Client: The target is a KTSC domain-containing protein from unclassified Candidatus Hydrogenedentes: MKTTAMASLKRITSAQMEAEHQALLRAFVYDAEGNTLTLHIRYPYEVDLDTIQTPSDLLGQVHHLSMKAWMTNVHLHFFIQRVCEIKEWNIYR

The starting binder is an antibody Fv: VH: EVQLVQSGAEVKKPGESLKISCKGSGYDFTERPISWVRQMPGKGLEWMGFIHPGSGKKNYAPSFQGQVTISADKSISTAYLQWSSLKASDTAMYYCARMPLISPDYNFASWGQGTLVTVSS VL: DIQMTQSPSSLSASVGDRVTITCRASQSIIDFLAWYQQKPGKAPKLLIYAASNLQSGVPSRFSGSGSGTDFTLTISSLQPEDFATYYCQQLYKRPLTFGQGTKVEIK

Computed backbone of the complex, before any changes:
Amino acid sequence: MKTTAMASLKRITSAQMEAEHQALLRAFVYDAEGNTLTLHIRYPYEVDLDTIQTPSDLLGQVHHLSMKAWMTNVHLHFFIQRVCEIKEWNIYR
Amino acid sequence: EVQLVQSGAEVKKPGESLKISCKGSGYDFTERPISWVRQMPGKGLEWMGFIHPGSGKKNYAPSFQGQVTISADKSISTAYLQWSSLKASDTAMYYCARMPLISPDYNFASWGQGTLVTVSS
Amino acid sequence: DIQMTQSPSSLSASVGDRVTITCRASQSIIDFLAWYQQKPGKAPKLLIYAASNLQSGVPSRFSGSGSGTDFTLTISSLQPEDFATYYCQQLYKRPLTFGQGTKVEIK
């Protein structure tokens, strides 16, 4: 009973996490030609990744985005994660 | 719906200039980059470079840098690929395309029909 | 530049066969990979984007998998209209290089 209930909870949690990840992937559109990441949260907001050359540049963008009324902690976290993945930076975690 | 319509086939001699066109319709032409892709006879696809018509930002693949010019006239929703002096090795099919986005709901059928360029003596 | 190596370069198959085509990147491209189908005299057609997402209007017999450097396009049951050349393309870093192509022919 406990094992079955915990297995059910794990499946629900894993399915919810995957659905949330897919929603974030849909909201964050990468265009390799322009090297842009467009955030479809409230309206399309384009970030030019060529302007992010150092981790300090990333911090500047995070600061700017954190001031947007439509920005949420989940989206800001994903923004940092996605940019670090694209840049191959190990400054995150 | 999105359409990319290219100019017609060209038969040229070495040393001549050429400018081929790609007209976009069904979307905001200034919103997305246009790429050019070469396919030599019997060969695969080669990405040549792009232009973003809204910003004017462009880049070339290294092997095409200095060999061609990519441009756009956003007032008529048209991108161009241009040679100042054609070589026989420029004989190929040339496509314009909107490259797919990585996490998008916006990946339409986005290739032009192709422009065959034949350069021979 | 990131090189994309497809294998096999060609294959012969019968209608109903399961077909598997692989694409290997010379460095990690995360999941930034597309698959295309091209028939003679026609422009390429997008099948798969972001390694595993089926493009709208593409039959469900097509699927993509992989991440990092190794990617696979699978056709679960080959149909007569699927005889074509298939290309992968990395969409991670410029230049946005294609694989050499895989020609699928009728056995």

Where do they meet?

Consultant: Around the target's Phe28–Asp31 strand and Ala32–Gly34 loop, with nearby residues including Arg26, Asp50, Arg82 and Ile86. Binder residues carry HC or LC for heavy or light chain, numbered sequentially along each; the rest are the target's. Every structure and outcome here is computed, not measured. Each trial is compared with the template, the best design so far.

Client: Real talk, is HC S103W/LC R94T bad news for binding?

Consultant: Yes, predicted binding suffers badly, and no reliable pose emerges. HC Ser103 only grazes Leu25, Arg26 and Val29, while LC Arg94 grips Glu33 and forms a salt bridge with Asp50. Added bulk or lost charge could be responsible.

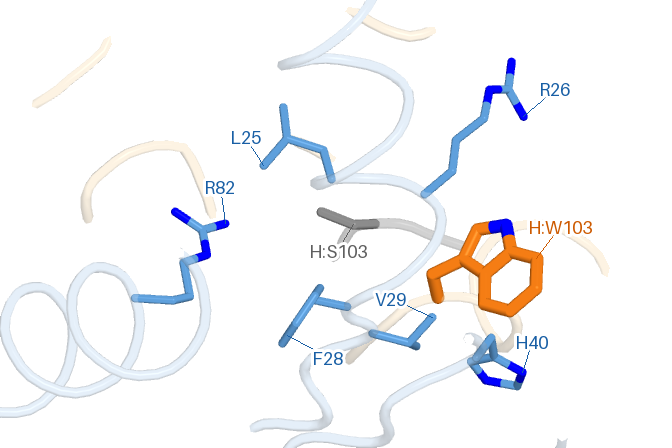
HC S103W, overlaid on the earlier pose near Leu25, Arg26 and Val29, with the old side chain gray, the new orange and target residues blue. The close-ups each come from a single predicted structure, whose polar contacts are dashed; the text counts only contacts that most of the models share.

Client: Would HC S35T/LC F32Y be a gain or a loss?

Consultant: A predicted gain, making this the template. HC Thr35 keeps serine's hydrogen bond to Glu33 and adds close contact. LC Tyr32 stays against Tyr30, trading phenylalanine's Ile86 contact for contact and a hydrogen bond with Arg82. Either mutation could be helping.

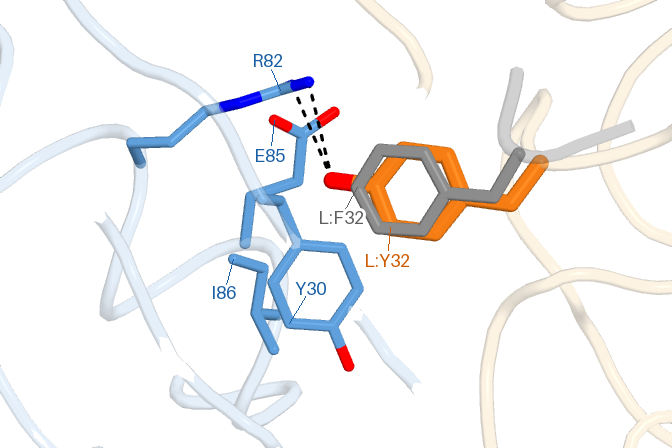
LC F32Y beside Tyr30, Arg82 and Ile86.

Client: How's binding affected by LC Y32H?

Consultant: Positively, in the prediction, so it carries forward. Histidine keeps the Tyr30 contact and Arg82 hydrogen bond. Elsewhere, HC Ile102 gains a backbone-to-backbone hydrogen bond with Tyr30, and LC Leu96 reaches Ala32. The smaller ring may let the strand settle closer.

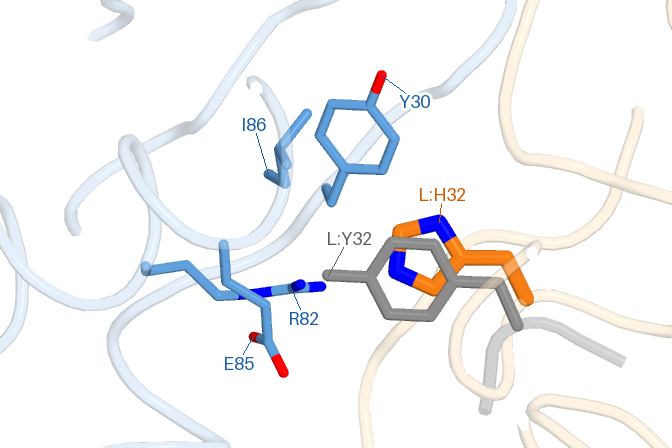
LC Y32H beside Tyr30 and Arg82.

Client: Does HC P33A/LC K93L improve binding, or is it a liability?

Consultant: It's a major predicted liability. HC Pro33 rests against Asp31 and Glu33, whereas alanine merely brushes Glu33. LC Lys93's salt bridge to Glu88 also goes, with leucine making no lasting contact. The two losses can't be separated.

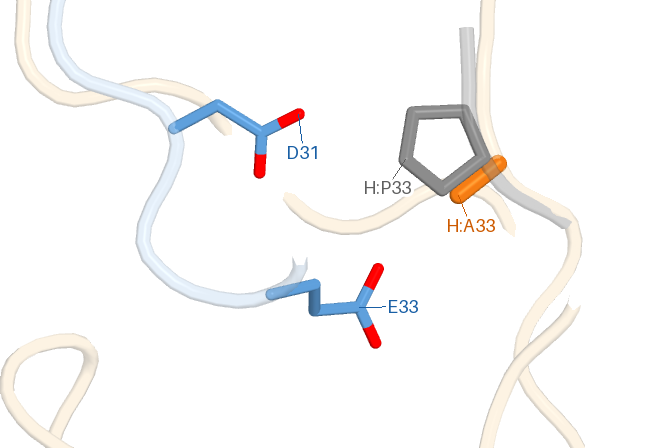
HC P33A beside Asp31 and Glu33.

Client: What does HC D105E/LC L96K do to binding?

Consultant: It sharply weakens predicted binding, leaving the pose uncertain. HC Asp105 pairs with Arg26, and glutamate keeps the charge but lengthens the reach. LC Leu96 lies against Ala32 and Glu33, where a charged lysine may be hard to bury.

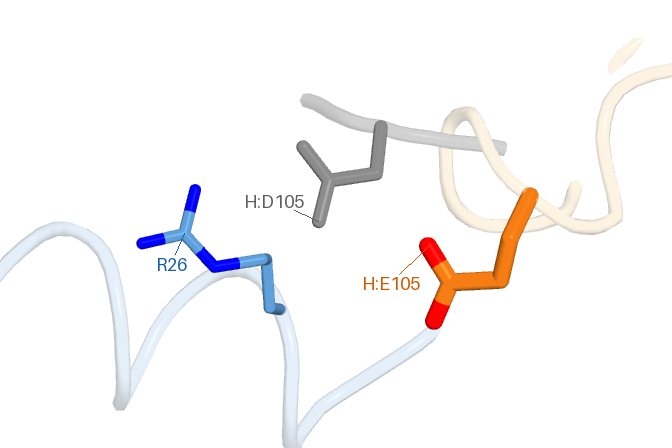
HC D105E, overlaid on the earlier pose near Arg26.

Client: What's the likely effect of HC R32G/HC L101M?

Consultant: Likely a large loss, with no dependable pose. HC Arg32 hardly meets Asp31, but glycine could loosen its loop. HC Leu101 covers Val29 and Asp31, which unbranched methionine may do less well.

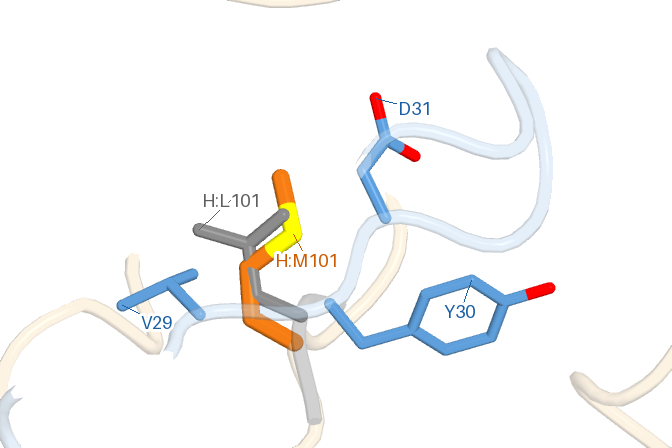
HC L101M beside Val29, Tyr30 and Asp31.

Client: Is HC T35S/HC L101Y bad news?

Consultant: Yes, predicted binding falls steeply, and the placement is unresolved. Serine at HC 35 is compatible with the starting complex, so I suspect tyrosine crowds Val29 and Asp31, though the pair doesn't isolate that.

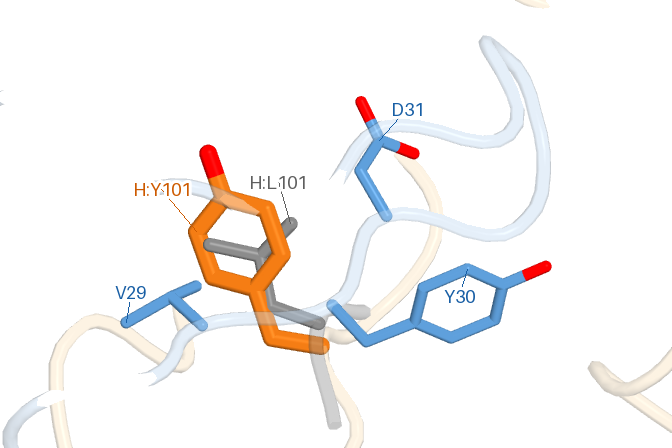
HC L101Y beside Val29, Tyr30 and Asp31.

Client: Would HC D105Y be a gain or a loss?

Consultant: A large predicted loss, without a trustworthy pose. Neutral, bulky tyrosine can't reproduce aspartate's salt bridge to Arg26, suggesting that a compact acid matters here.

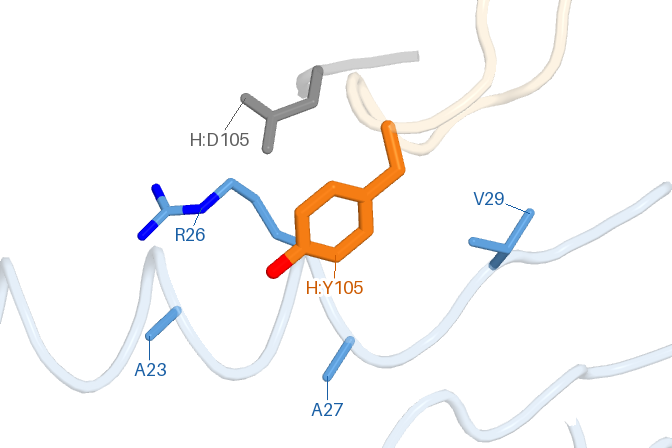
HC D105Y near Ala23, Arg26 and Val29.

Client: How's binding affected by HC L101M/LC L96F?

Consultant: Very negatively, by prediction, with no settled arrangement. Both leucines touch the Val29–Glu33 stretch, and reshaping them may spoil the fit. Methionine again has a partner mutation, so its own effect stays unknown.

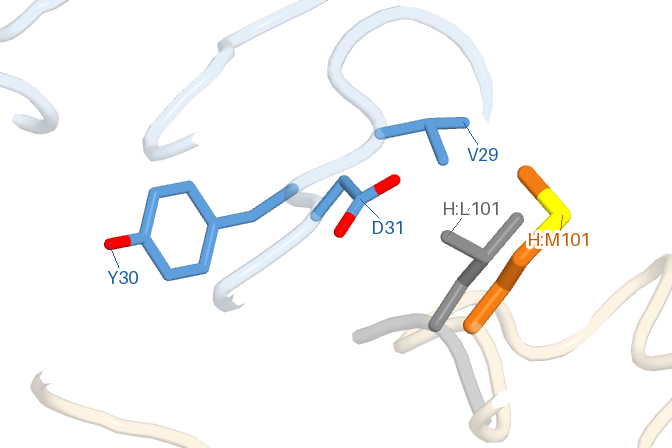
HC L101M, overlaid on the earlier pose near Val29 and Asp31.

Client: Does LC R94S improve binding, or is it a liability?

Consultant: It's a severe predicted liability, and the pose becomes doubtful. Arginine lies along Glu33, hydrogen-bonds to its backbone and pairs with Asp50. Serine lacks the reach and charge for this acidic patch, as does the earlier threonine.

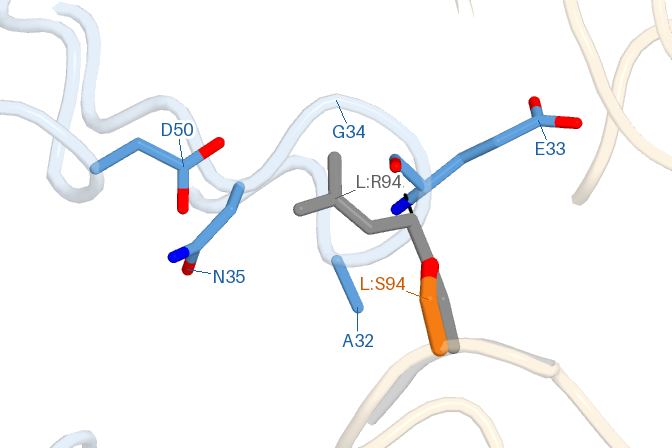
LC R94S near Glu33, Gly34 and Asp50.

Client: What does LC Y92I do to binding?

Consultant: Nothing notable; predicted binding holds steady, and the template stays. Isoleucine gives up tyrosine's Ile86 contact and hydrogen bonds to Ile86's backbone and Glu88, but keeps the backbone bond to Tyr30. Elsewhere, HC Ile102 loses Tyr30 and HC Pro104 loses Leu25, while HC Phe50 gains Gly34 and HC Tyr106 bonds to His40, perhaps compensating.

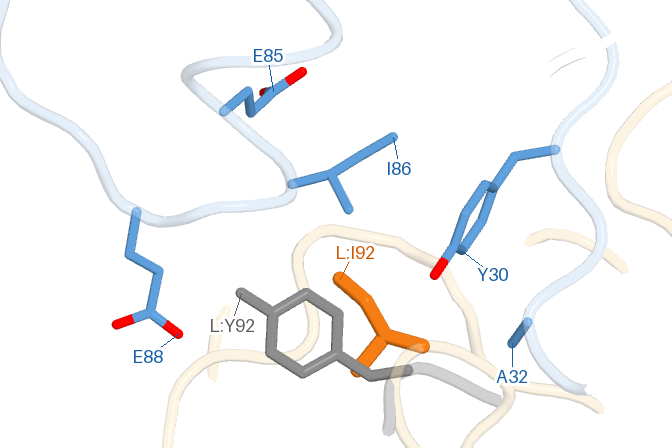
LC Y92I near Tyr30, Ile86 and Glu88.

Client: What's the likely effect of HC L101F?

Consultant: Likely a large loss, with no convincing pose. This single mutation stays hydrophobic, so the space by Val29 and Asp31 appears to need leucine's shape. That fits the methionine and tyrosine trials too.

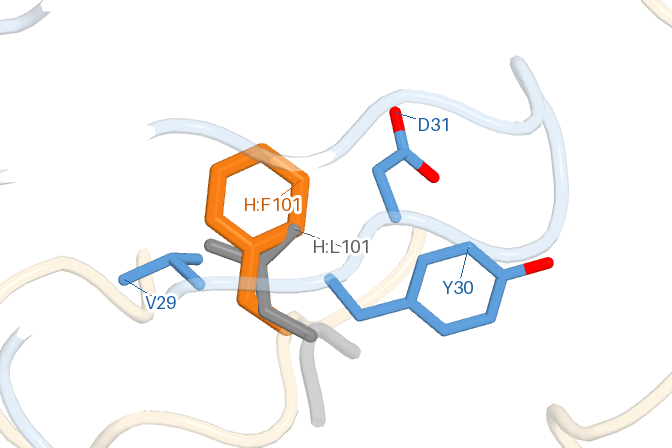
HC L101F beside Val29, Tyr30 and Asp31.

Client: Real talk, is HC P33H/HC F50Y bad news?

Consultant: Yes, predicted binding suffers, though less drastically. HC His33 adds hydrogen bonds to Asp31 and Glu33, HC Tyr50 keeps phenylalanine's Glu33 contact, and HC Tyr106 gains a bond to His40. Those contacts don't explain the decline.

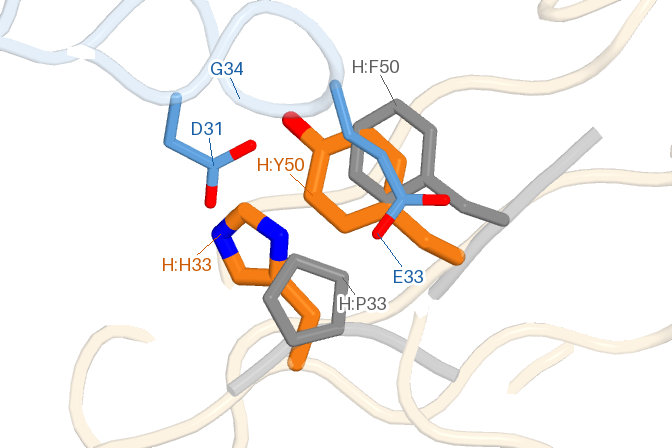
HC P33H/HC F50Y around Asp31, Glu33 and Gly34.

Client: Would LC I30L/LC Y92L be a gain or a loss?

Consultant: Neither, in the model, so the template stands. LC Leu30 still touches Glu85, and HC Phe50 picks up Gly34. LC Leu92 retains the Tyr30 backbone bond and Ile86 contact, while tyrosine's other hydrogen bonds again seem dispensable.

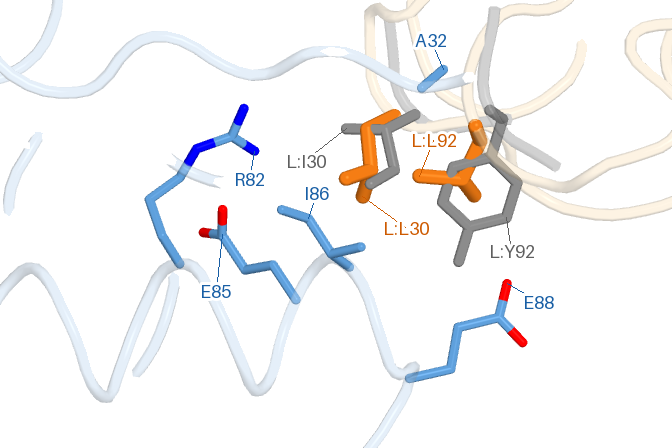
LC I30L/LC Y92L near Glu85, Ile86 and Glu88.

Client: How's binding affected by HC F50H?

Consultant: Negatively, with a large predicted drop and no clear pose. Phenylalanine sits against Glu33, and the smaller, more polar histidine may enclose it poorly.

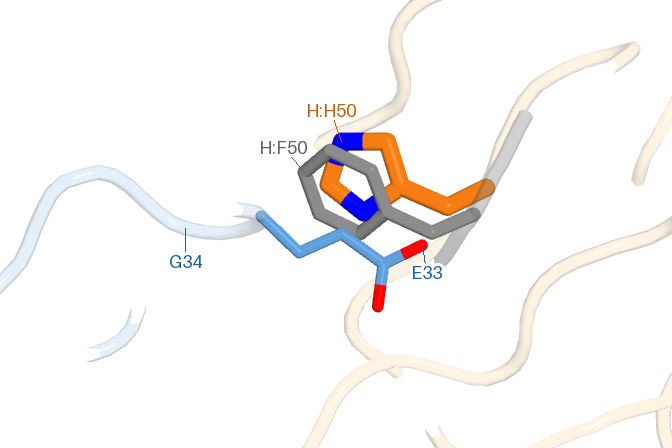
HC F50H beside Glu33 and Gly34.

Client: Does HC Y106K/LC S28K improve binding, or is it a liability?

Consultant: It improves predicted binding and becomes the template. HC 106 has no persistent target contact before or after, and LC 28 only skims Glu88 either way. LC Ile30 gains contact with Ile86. Extra positive charge might suit the acidic site, but the contacts establish no cause, and neither lysine can be credited alone.

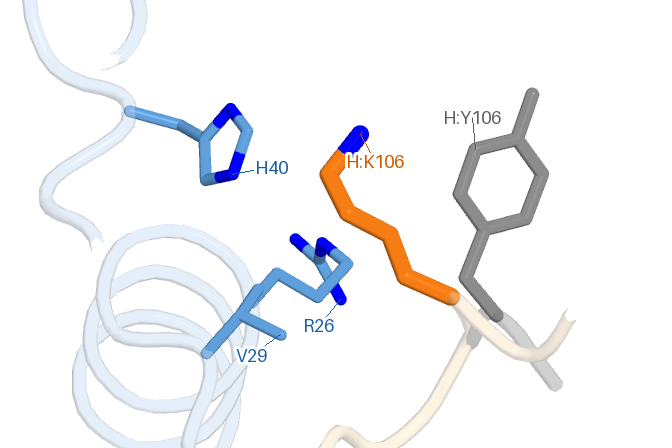
HC Y106K near Arg26, Val29 and His40.

Client: Which design comes out best?

Consultant: That one, which differs from the start by HC S35T/HC Y106K/LC S28K/LC F32H. Its predicted binding is far better, with a confidently modelled interface: VH: EVQLVQSGAEVKKPGESLKISCKGSGYDFTERPITWVRQMPGKGLEWMGFIHPGSGKKNYAPSFQGQVTISADKSISTAYLQWSSLKASDTAMYYCARMPLISPDKNFASWGQGTLVTVSS VL: DIQMTQSPSSLSASVGDRVTITCRASQKIIDHLAWYQQKPGKAPKLLIYAASNLQSGVPSRFSGSGSGTDFTLTISSLQPEDFATYYCQQLYKRPLTFGQGTKVEIK

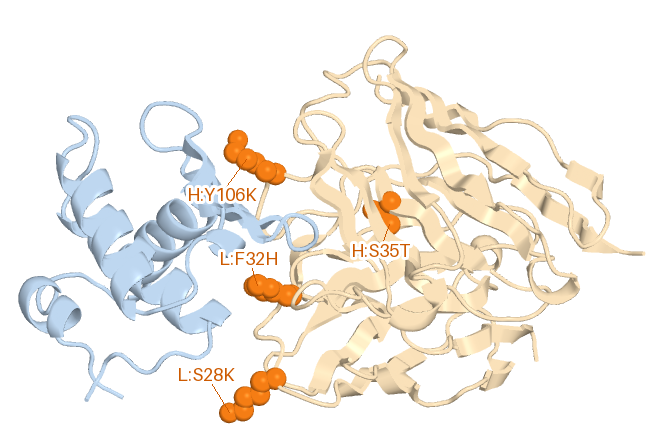
The final complex, with the target pale blue, the binder pale orange and side chains that differ from the start as orange spheres.

Client: So what does this target want from a binder?

Consultant: The predictions favor a close-fitting pocket around Glu33, with hydrogen bonds from HC Thr35 and HC Trp47 and nonpolar walls from HC Pro33, HC Phe50, HC Met99 and LC Leu96. They favor complementary charges around it: LC Arg94 for Asp50, HC Lys57 for Asp48 and Asp50, and HC Asp105 for Arg26. Along the strand, they favor leucine at HC 101, backbone pairing between HC Ile102 and Tyr30, and a small polar ring at LC 32 that touches Tyr30 and bonds to Arg82.

LC 92 tolerates aliphatic replacements, and lysines at HC 106 and LC 28 help as a pair. The predictions argue against shortening LC Arg94, replacing HC Asp105 with a bulky neutral residue, putting an aromatic ring at HC 101 or histidine at HC 50, and assuming that extra hydrogen bonds mean a better fit.